A minibinder for a Pseudomonas carbohydrate-binding module protein

The starting design is a 65-residue minibinder that sets three strands against its target, a glycosyl hydrolase family 98 putative carbohydrate-binding module domain-containing protein from an unclassified Pseudomonas. Every structure and outcome here is computed, and none is measured.

Target sequence: MNTKLIDETTFDEEEWNGWYADSAYPMEIVKQGSRYYAQPGPTSPSAIAVLTKHFSLKHGEEHLFQLRYKATVDAWYTLYFDQRTLTSVELKKTSEATISVPFKLVESEGGPGSLRIQIQPPPDSRNDAVAIDTLYLAAVSR

Starting binder sequence: MLEIEFFIITQEFEDEDGESTEYYIMIFIRDLETGETTIVYFKVNGTYEEAEELMLDLEEEIENQ

Computed backbone of the complex, before any changes:
């Protein structure tokens, strides 16, 4: 089993690496110690984190997407490629965790599209309730 | 017609109290006529190998339908 890196984003140096936020839910990068985190910004009306990046992915090829995060609450995590939900699962509160989601696009779904993450904590959560440290996307071959 | 796929989702925790790993079987059910997708998932207590064995058993059961 081999992985081929497509993208890795650590937000180091406050770099978004092509990820962008929905204007309704502004995001910021903050530094805590030696680590950088993407999280909802202080002007966001909600602690919902939404980030999008465009990729050209091959249908029929297995992919792996990893999200490294910390959270003071449990939150709901949804991963999309264009209109298709790739996962919808709970992120547990933790000082650090990595969730790994494999997926494969069917023939009609491959090509240029947008990968979108959405993390929804409980209503009235603080804007720093969930913070994203790393986003990683790879192709997997056997 | 339905297309059904199974995956193991892994969550690795690195809390102050130590490291731990949780596994989930995620089931995608795609209606090829409508384009609608349903996702069902559940946690598997135990090892990756136990989760994989259960996933393979479920796949075999579905294929025999």
């Amino acid at each position: 089993m081999n992985t081929k890196l497509i993208d890795e984003t650590t937000f180091d140096e406050e770099e978004w690496n092509g990820w962008y936020a929905d204007s309704a839910y502004p995001m910021e990068i903050v530094k805590q110690g030696s680590r950088y985190y993407a999280q909802p910004g202080p002007t966001s009306p909600s602690a919902i984190a939404v980030l999008t990046k465009h990729f050209s992915l091959k249908h029929g090829e297995e992919h792996l997407f990893q999200l490294r995060y910390k959270a003071t609450v449990d939150a709901w995590y949804t991963l999309y490629f264009d209109q298709r939900t790739l996962t919808s699962v709970e992120l547990k509160k933790t000082s650090e965790a990595t969730i790994s989601v494999p997926f494969k696009l069917v023939e009609s779904e491959g090509g240029p599209g947008s990968l979108r993450i959405q993390i929804q904590p409980p209503p009235d959560s603080r804007n720093d309730a969930v913070a994203i440290d790393t986003l990683y996307l790879a192709a997997v071959s056997r | 017609m339905l297309e059904i796929e199974f995956f193991i989702i892994t969550q690795e925790f690195e809390d102050e109290d130590g490291e731990s790993t949780e596994y989930y079987i995620m089931i995608f059910i795609r209606d090829l006529e409508t384009g609608e997708t349903t996702i069902v998932y559940f946690k598997v207590n135990g090892t990756y190998e136990e989760a994989e064995e259960l996933m393979l058993d479920l796949e075999e059961e579905i294929e025999n339908q």

The binder's first strand pairs with a target strand, the backbones of Thr10, Glu12 and Glu14 hydrogen-bonding to those of target Ser100, Thr98 and Glu96. Binder Phe7, Ile9, Gln11 and Phe13 rest their side chains on the target along this seam. The second and third strands cover the target's stretch from Arg84 to Lys92. Every swap is made in the binder, and each mutant is compared with the best design so far.

1. Does leucine in place of Glu5 favour or disfavour binding? It is predicted to disfavour binding strongly. Glu5, early in the first strand, only grazes target Arg84, yet the leucine mutant cannot be placed on the target with confidence. So faint a contact does not explain the loss, though a greasy side chain may be ill suited to this charged neighbourhood.

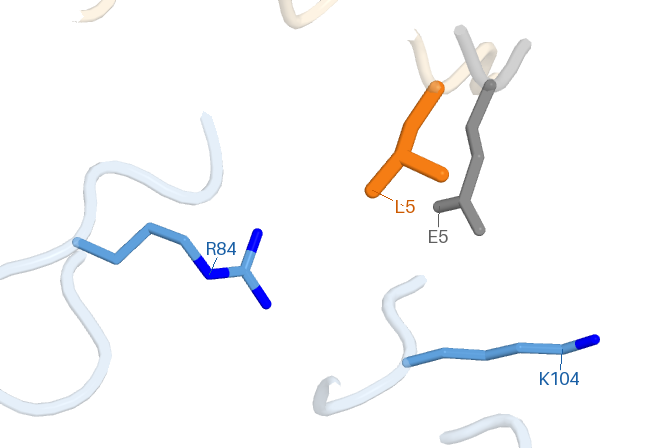
Leucine (new, orange) in place of Glu5 (old, gray), with target Arg84 and Lys104 (blue). Throughout, dashed lines are the polar contacts of just the one model drawn; some don't hold up in repeat predictions, and the text doesn't count them.

2. Would valine in place of Glu14 make the binder better? Probably not; it is predicted to be worse. Valine keeps the first strand's backbone pairing with target Glu96, removes the like charge beside it and adds a backbone hydrogen bond to target Thr94. However, binder Phe13 loses its packing against target Lys92 and Thr94, and binder Asp15 loses its bond to that threonine. Disturbing these neighbours may outweigh the gains.

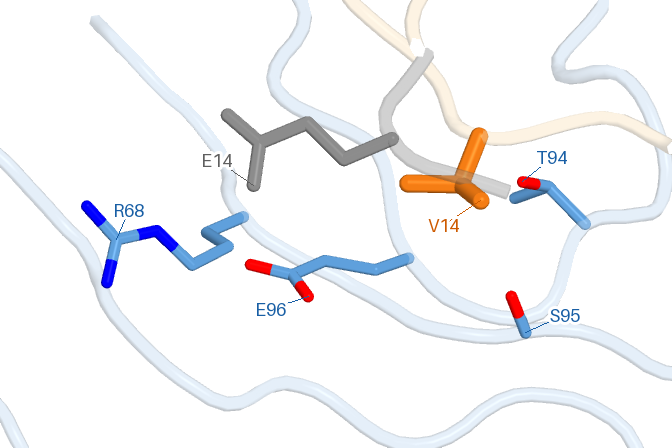
Valine in place of Glu14, with target Arg68, Thr94, Ser95 and Glu96.

3. Is asparagine in place of Glu12 a help, a hindrance or neither? Neither, by prediction, and the swap is not kept. Both residues pair with target Thr98 through the backbone of the first strand. That bond needs no particular side chain, which may be why a shorter, uncharged one serves as well.

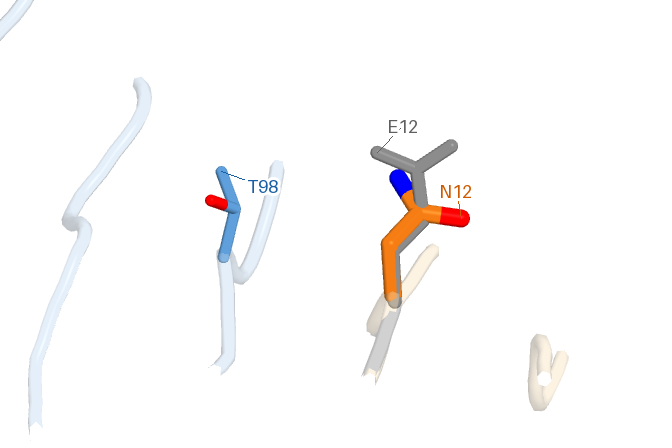
Asparagine in place of Glu12, with target Thr98.

4. How does glutamate in place of Arg30 alter recognition of the target? Predicted recognition is about the same, so arginine stays. On the second strand, Arg30 holds a positive charge near target Arg84, and reversing it might seem useful. But glutamate forms no salt bridge there and merely brushes target Val106. A new backbone bond from binder Glu14 to target Ser95 brings no evident benefit.

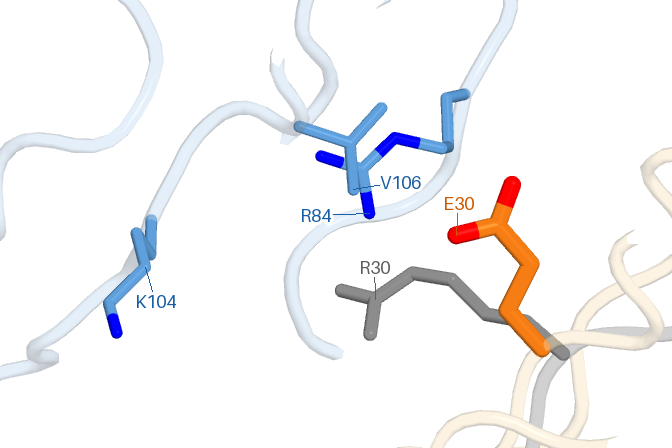
Glutamate in place of Arg30, with target Arg84, Lys104 and Val106.

5. Is the mutant with tryptophan in place of Asp15 a better binder than the best design so far? No, it is expected to be a poorer one. At the far end of the first strand, Asp15 hydrogen-bonds to Thr94 and Ser95 in a target loop. Tryptophan retains only a glancing contact with that threonine, and its large ring may be hard to accommodate beside the loop.

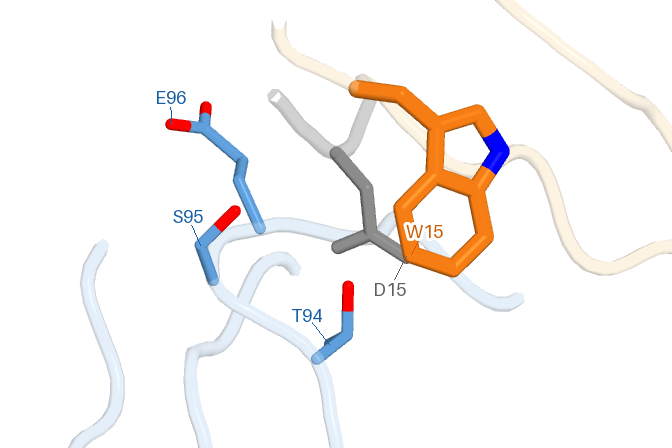
Tryptophan in place of Asp15, with target Thr94, Ser95 and Glu96.

6. Does glutamate in place of Tyr24 favour or disfavour binding? It heavily disfavours predicted binding. Tyr24, on the second strand, makes only slight contact with target Lys92. Although an acid could in principle pair with that lysine, the mutant has no reliable modelled position on the target. The contacts leave this unexplained; perhaps the aromatic ring supports the binder's own sheet.

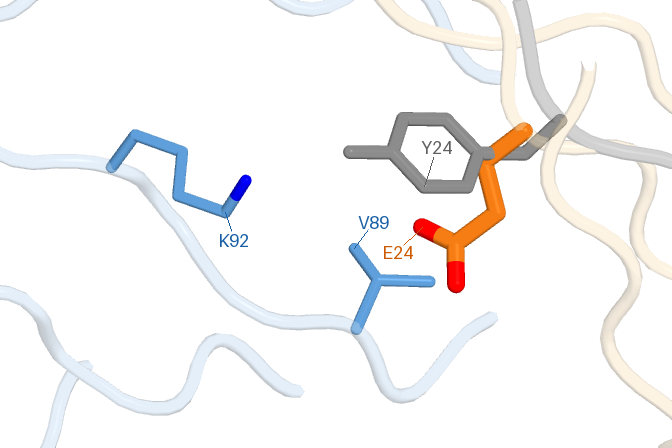
Glutamate in place of Tyr24, overlaid on the earlier design's pose, with target Val89 and Lys92.

7. Would glutamate in place of Ile9 improve the binder? Probably not; it looks far worse in the prediction. Ile9 lies against target Ile99 in the middle of the paired strands, and with glutamate no convincing complex emerges. The likely reason is that a charge is costly to bury where hydrophobic side chains meet.

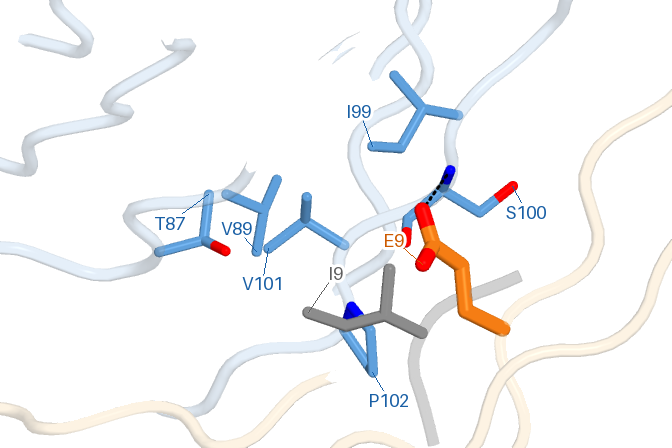
Glutamate in place of Ile9, with target Thr87, Val89 and Ile99 through Pro102.

8. What is the verdict on tyrosine in place of Phe28: help, hindrance or neither? A predicted help, and this mutant becomes the best design so far. Phe28, on the second strand, rests on target Leu86. Tyrosine lies against target Arg84 and hydrogen-bonds both to it and to the backbone of target Thr85, while binder Arg30 gains a salt bridge to target Glu109. A ring with a hydroxyl seems to suit this partly polar patch.

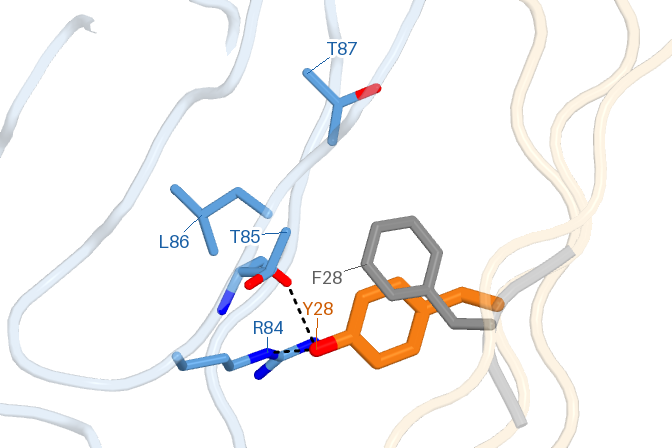
Tyrosine in place of Phe28, with target Arg84, Thr85, Leu86 and Thr87.

9. What does glutamate in place of Thr10 do to recognition? Modelled recognition worsens. The first strand's backbone bond to target Ser100 survives, so the contacts offer no explanation. Threonine branches at its beta carbon, a shape that favours extended strands, and glutamate may hold the pairing edge less well.

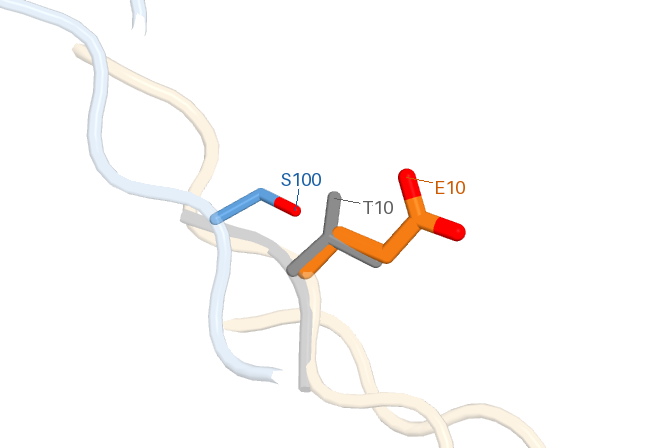
Glutamate in place of Thr10, with target Ser100.

10. Does valine in place of Phe7 give a better binder than the best design so far? No, they are predicted to be on par, and phenylalanine stays. This first-strand ring touches target Pro102 and Phe103, whereas valine reaches only the proline. Binder Ile9 gains packing against target Thr87 and Val101, binder Tyr28 trades target Arg84 for the backbone of target Leu86, and binder Arg30 leaves target Val106. The gains and losses may cancel.

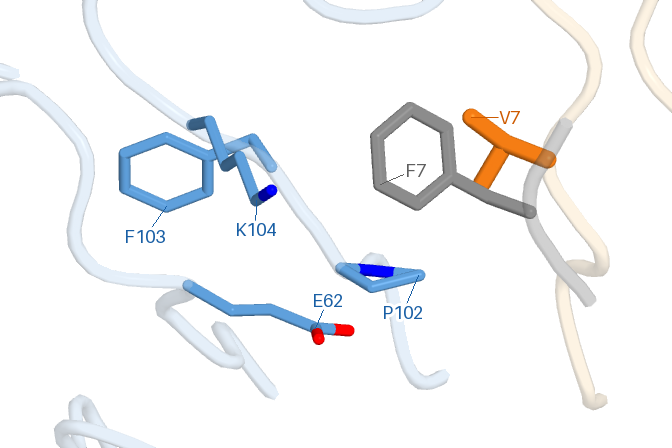
Valine in place of Phe7, with target Glu62, Pro102, Phe103 and Lys104.

11. Does serine in place of Asp15 favour or disfavour binding? It is computed to do neither, and is not carried forward. Serine has no lasting hold on target Thr94 or Ser95, and binder Tyr28 loses its bond to target Arg84. New bonds may compensate, from binder Gln11 to the backbones of target Glu90 and Lys92, and from binder Glu14 to target Thr94. Aspartate's bonds thus look dispensable, which points to bulk as tryptophan's problem.

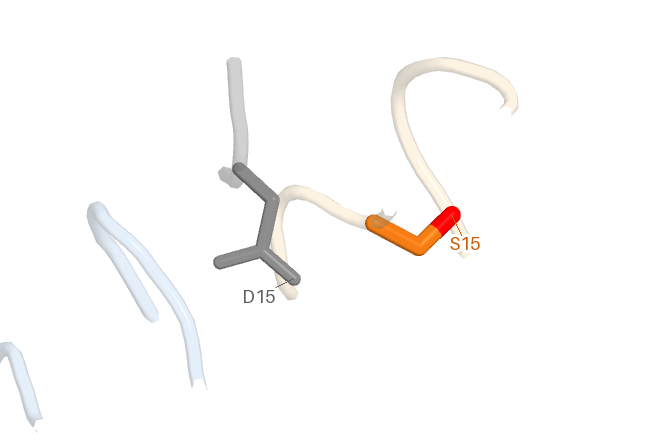
Serine in place of Asp15, with the earlier binder overlaid on the new pose.

12. Would methionine in place of Thr10 make the binder better? Probably not; its predicted binding is worse. Methionine keeps the backbone bond to target Ser100 and adds packing there. Other contacts appear, including binder Phe7 against target Lys104, although binder Tyr28 loses its bond to target Arg84. Glutamate and methionine both lack threonine's beta branch, which supports the idea that strand shape matters more here than added contact.

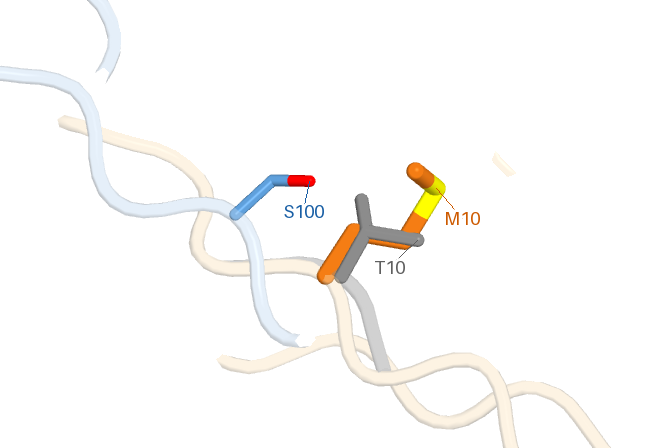
Methionine in place of Thr10, with target Ser100.

13. Does asparagine in place of Glu5 count as a help, a hindrance or neither? Neither, really, in the prediction, so glutamate remains. In the best design so far, Glu5 forms a salt bridge with target Lys104, while asparagine makes no persistent contact. The charge therefore seems optional, and leucine's poor showing may reflect its hydrophobicity, although that swap was made in the starting design.

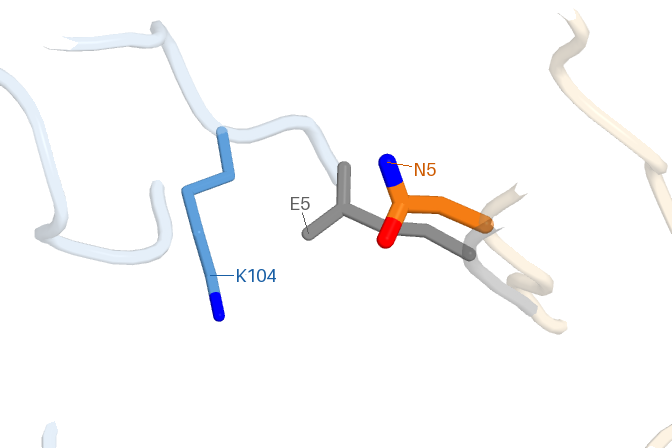
Asparagine in place of Glu5, with target Lys104.

14. How does glutamine in place of Glu14 change recognition? Computed recognition is essentially unchanged, and the swap is set aside. Glutamine preserves the backbone pairing and packing with target Glu96 while removing the like charge, and binder Glu5 gains a salt bridge to target Arg84. The repulsion apparently costs little. Taken with valine's result, this suggests that a longer polar side chain fits here, charged or not.

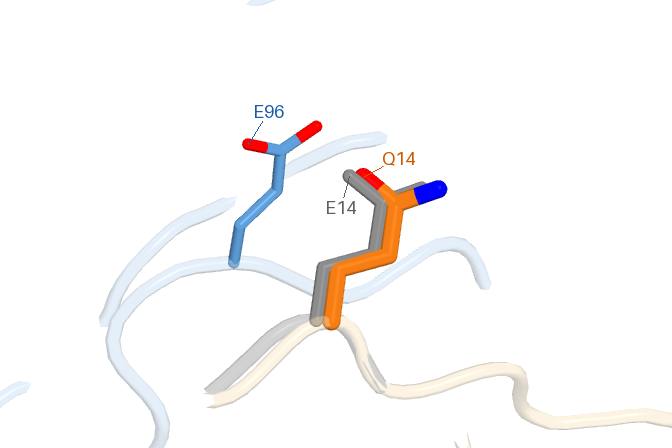
Glutamine in place of Glu14, with target Glu96.

15. Is the version with threonine in place of Ile8 better than the best design so far? No, it is predicted to be a far poorer binder. Ile8, on the first strand, only skims target Ser100 and Pro102, yet the mutant finds no dependable placement. Those contacts cannot account for so large a drop. Since threonine keeps the beta branch, isoleucine's hydrophobic bulk may be what counts, perhaps within the binder's own fold.

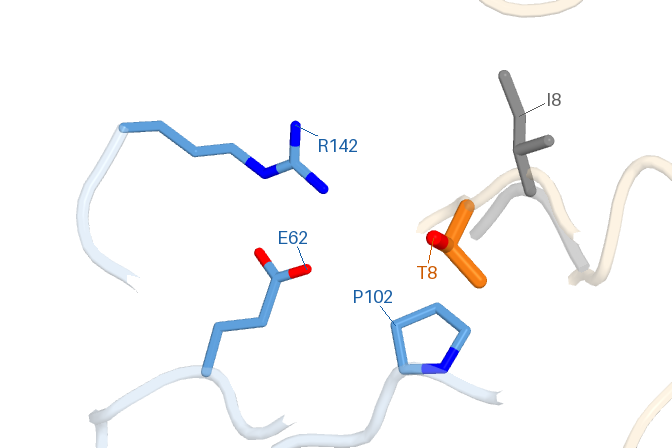
Threonine in place of Ile8, overlaid on the earlier design's pose, with target Glu62, Pro102 and Arg142.

16. Does leucine in place of Ile39 favour or disfavour binding? It favours predicted binding, and joins Tyr28 in the best design so far. Either side chain sits on target Thr85 and Thr87 from the third strand. The difference appears at nearby binder Tyr41, which gains hydrogen bonds to target Thr87 and the backbone of target Ser88. Moving the branch outward may let this strand settle more comfortably against the target.

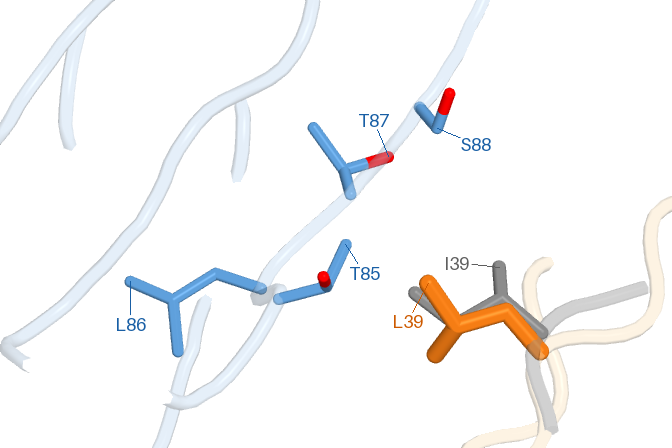
Leucine in place of Ile39, with target Thr85, Leu86, Thr87 and Ser88.

17. Would asparagine in place of Met26 improve the binder? Probably not; the prediction is far worse. Met26, on the second strand, presses against target Thr87, whereas asparagine bonds to the backbone of target Leu86. Binder Tyr41 loses its bonds to target Thr87 and Ser88 and meets target Trp76, and binder Glu5 switches from target Lys104 to Arg84. A short polar side chain probably cannot replace methionine's nonpolar packing.

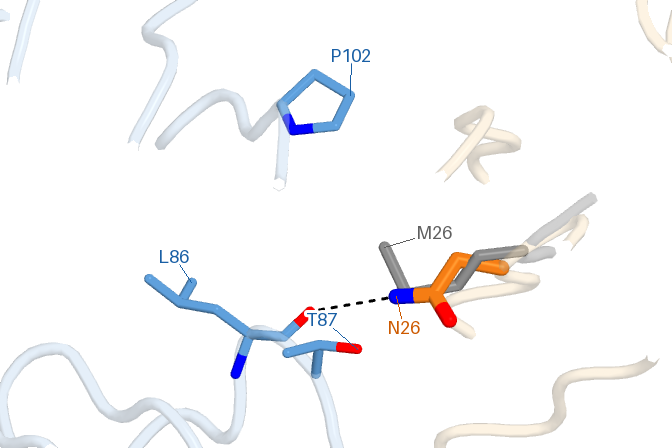
Asparagine in place of Met26, with target Leu86, Thr87 and Pro102.

18. Does tyrosine in place of Arg30 give a better binder than the best design so far? Yes, it is expected to bind better, and the swap is kept. Tyrosine preserves arginine's packing against target Arg84 and Val106 without the like charge, and binder Glu3 gains contact with that valine. Glutamate also removed the repulsion in an earlier design, but packed little and gained nothing, so the benefit may need both packing and relief from repulsion.

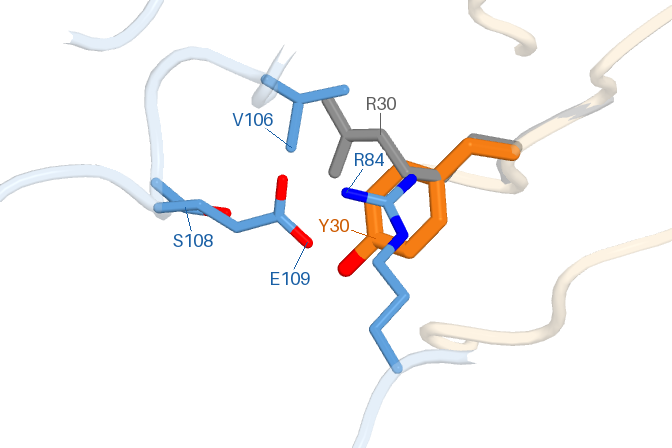
Tyrosine in place of Arg30, with target Arg84, Val106, Ser108 and Glu109.

The best design overall carries tyrosine in place of Phe28, leucine in place of Ile39 and tyrosine in place of Arg30. It is predicted to bind far better than the starting design, and its interface is modelled with confidence.

Final binder sequence: MLEIEFFIITQEFEDEDGESTEYYIMIYIYDLETGETTLVYFKVNGTYEEAEELMLDLEEEIENQ

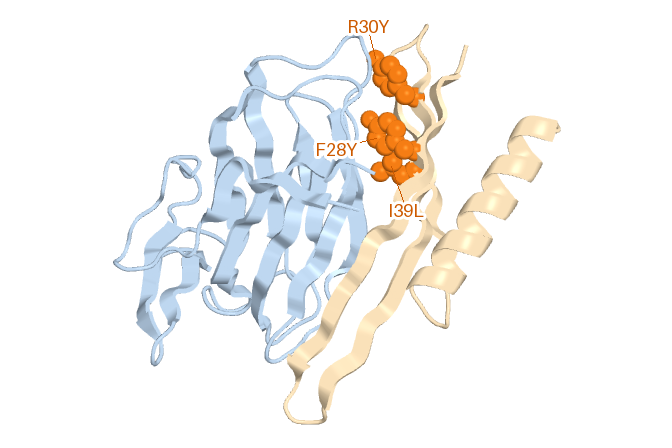
The whole final complex, with the target pale blue, the binder pale orange and the side chains that differ from the start as orange spheres.

For this target, the predictions favour a binder strand that pairs with target Glu96, Thr98 and Ser100. On that strand they favour hydrophobic Ile9 against target Ile99, beta-branched threonine at position 10, and glutamate or glutamine at 14. There is some latitude elsewhere in the binder, since asparagine serves at 5 or 12, valine at 7 and serine at 15.

On the other strands, they favour nonpolar Met26 and Leu39 over target Thr87, with binder Tyr41 hydrogen-bonding alongside. Around target Arg84 they favour tyrosines at binder positions 28 and 30, which offer broad, uncharged packing and, at 28, a hydrogen bond.

The swaps to avoid, by prediction, are charged or small polar replacements for binder Ile8, Ile9, Tyr24 and Met26, even where the original hardly meets the target. Leucine at binder position 5, glutamate or methionine at 10, valine at 14 and tryptophan at 15 are also disfavoured.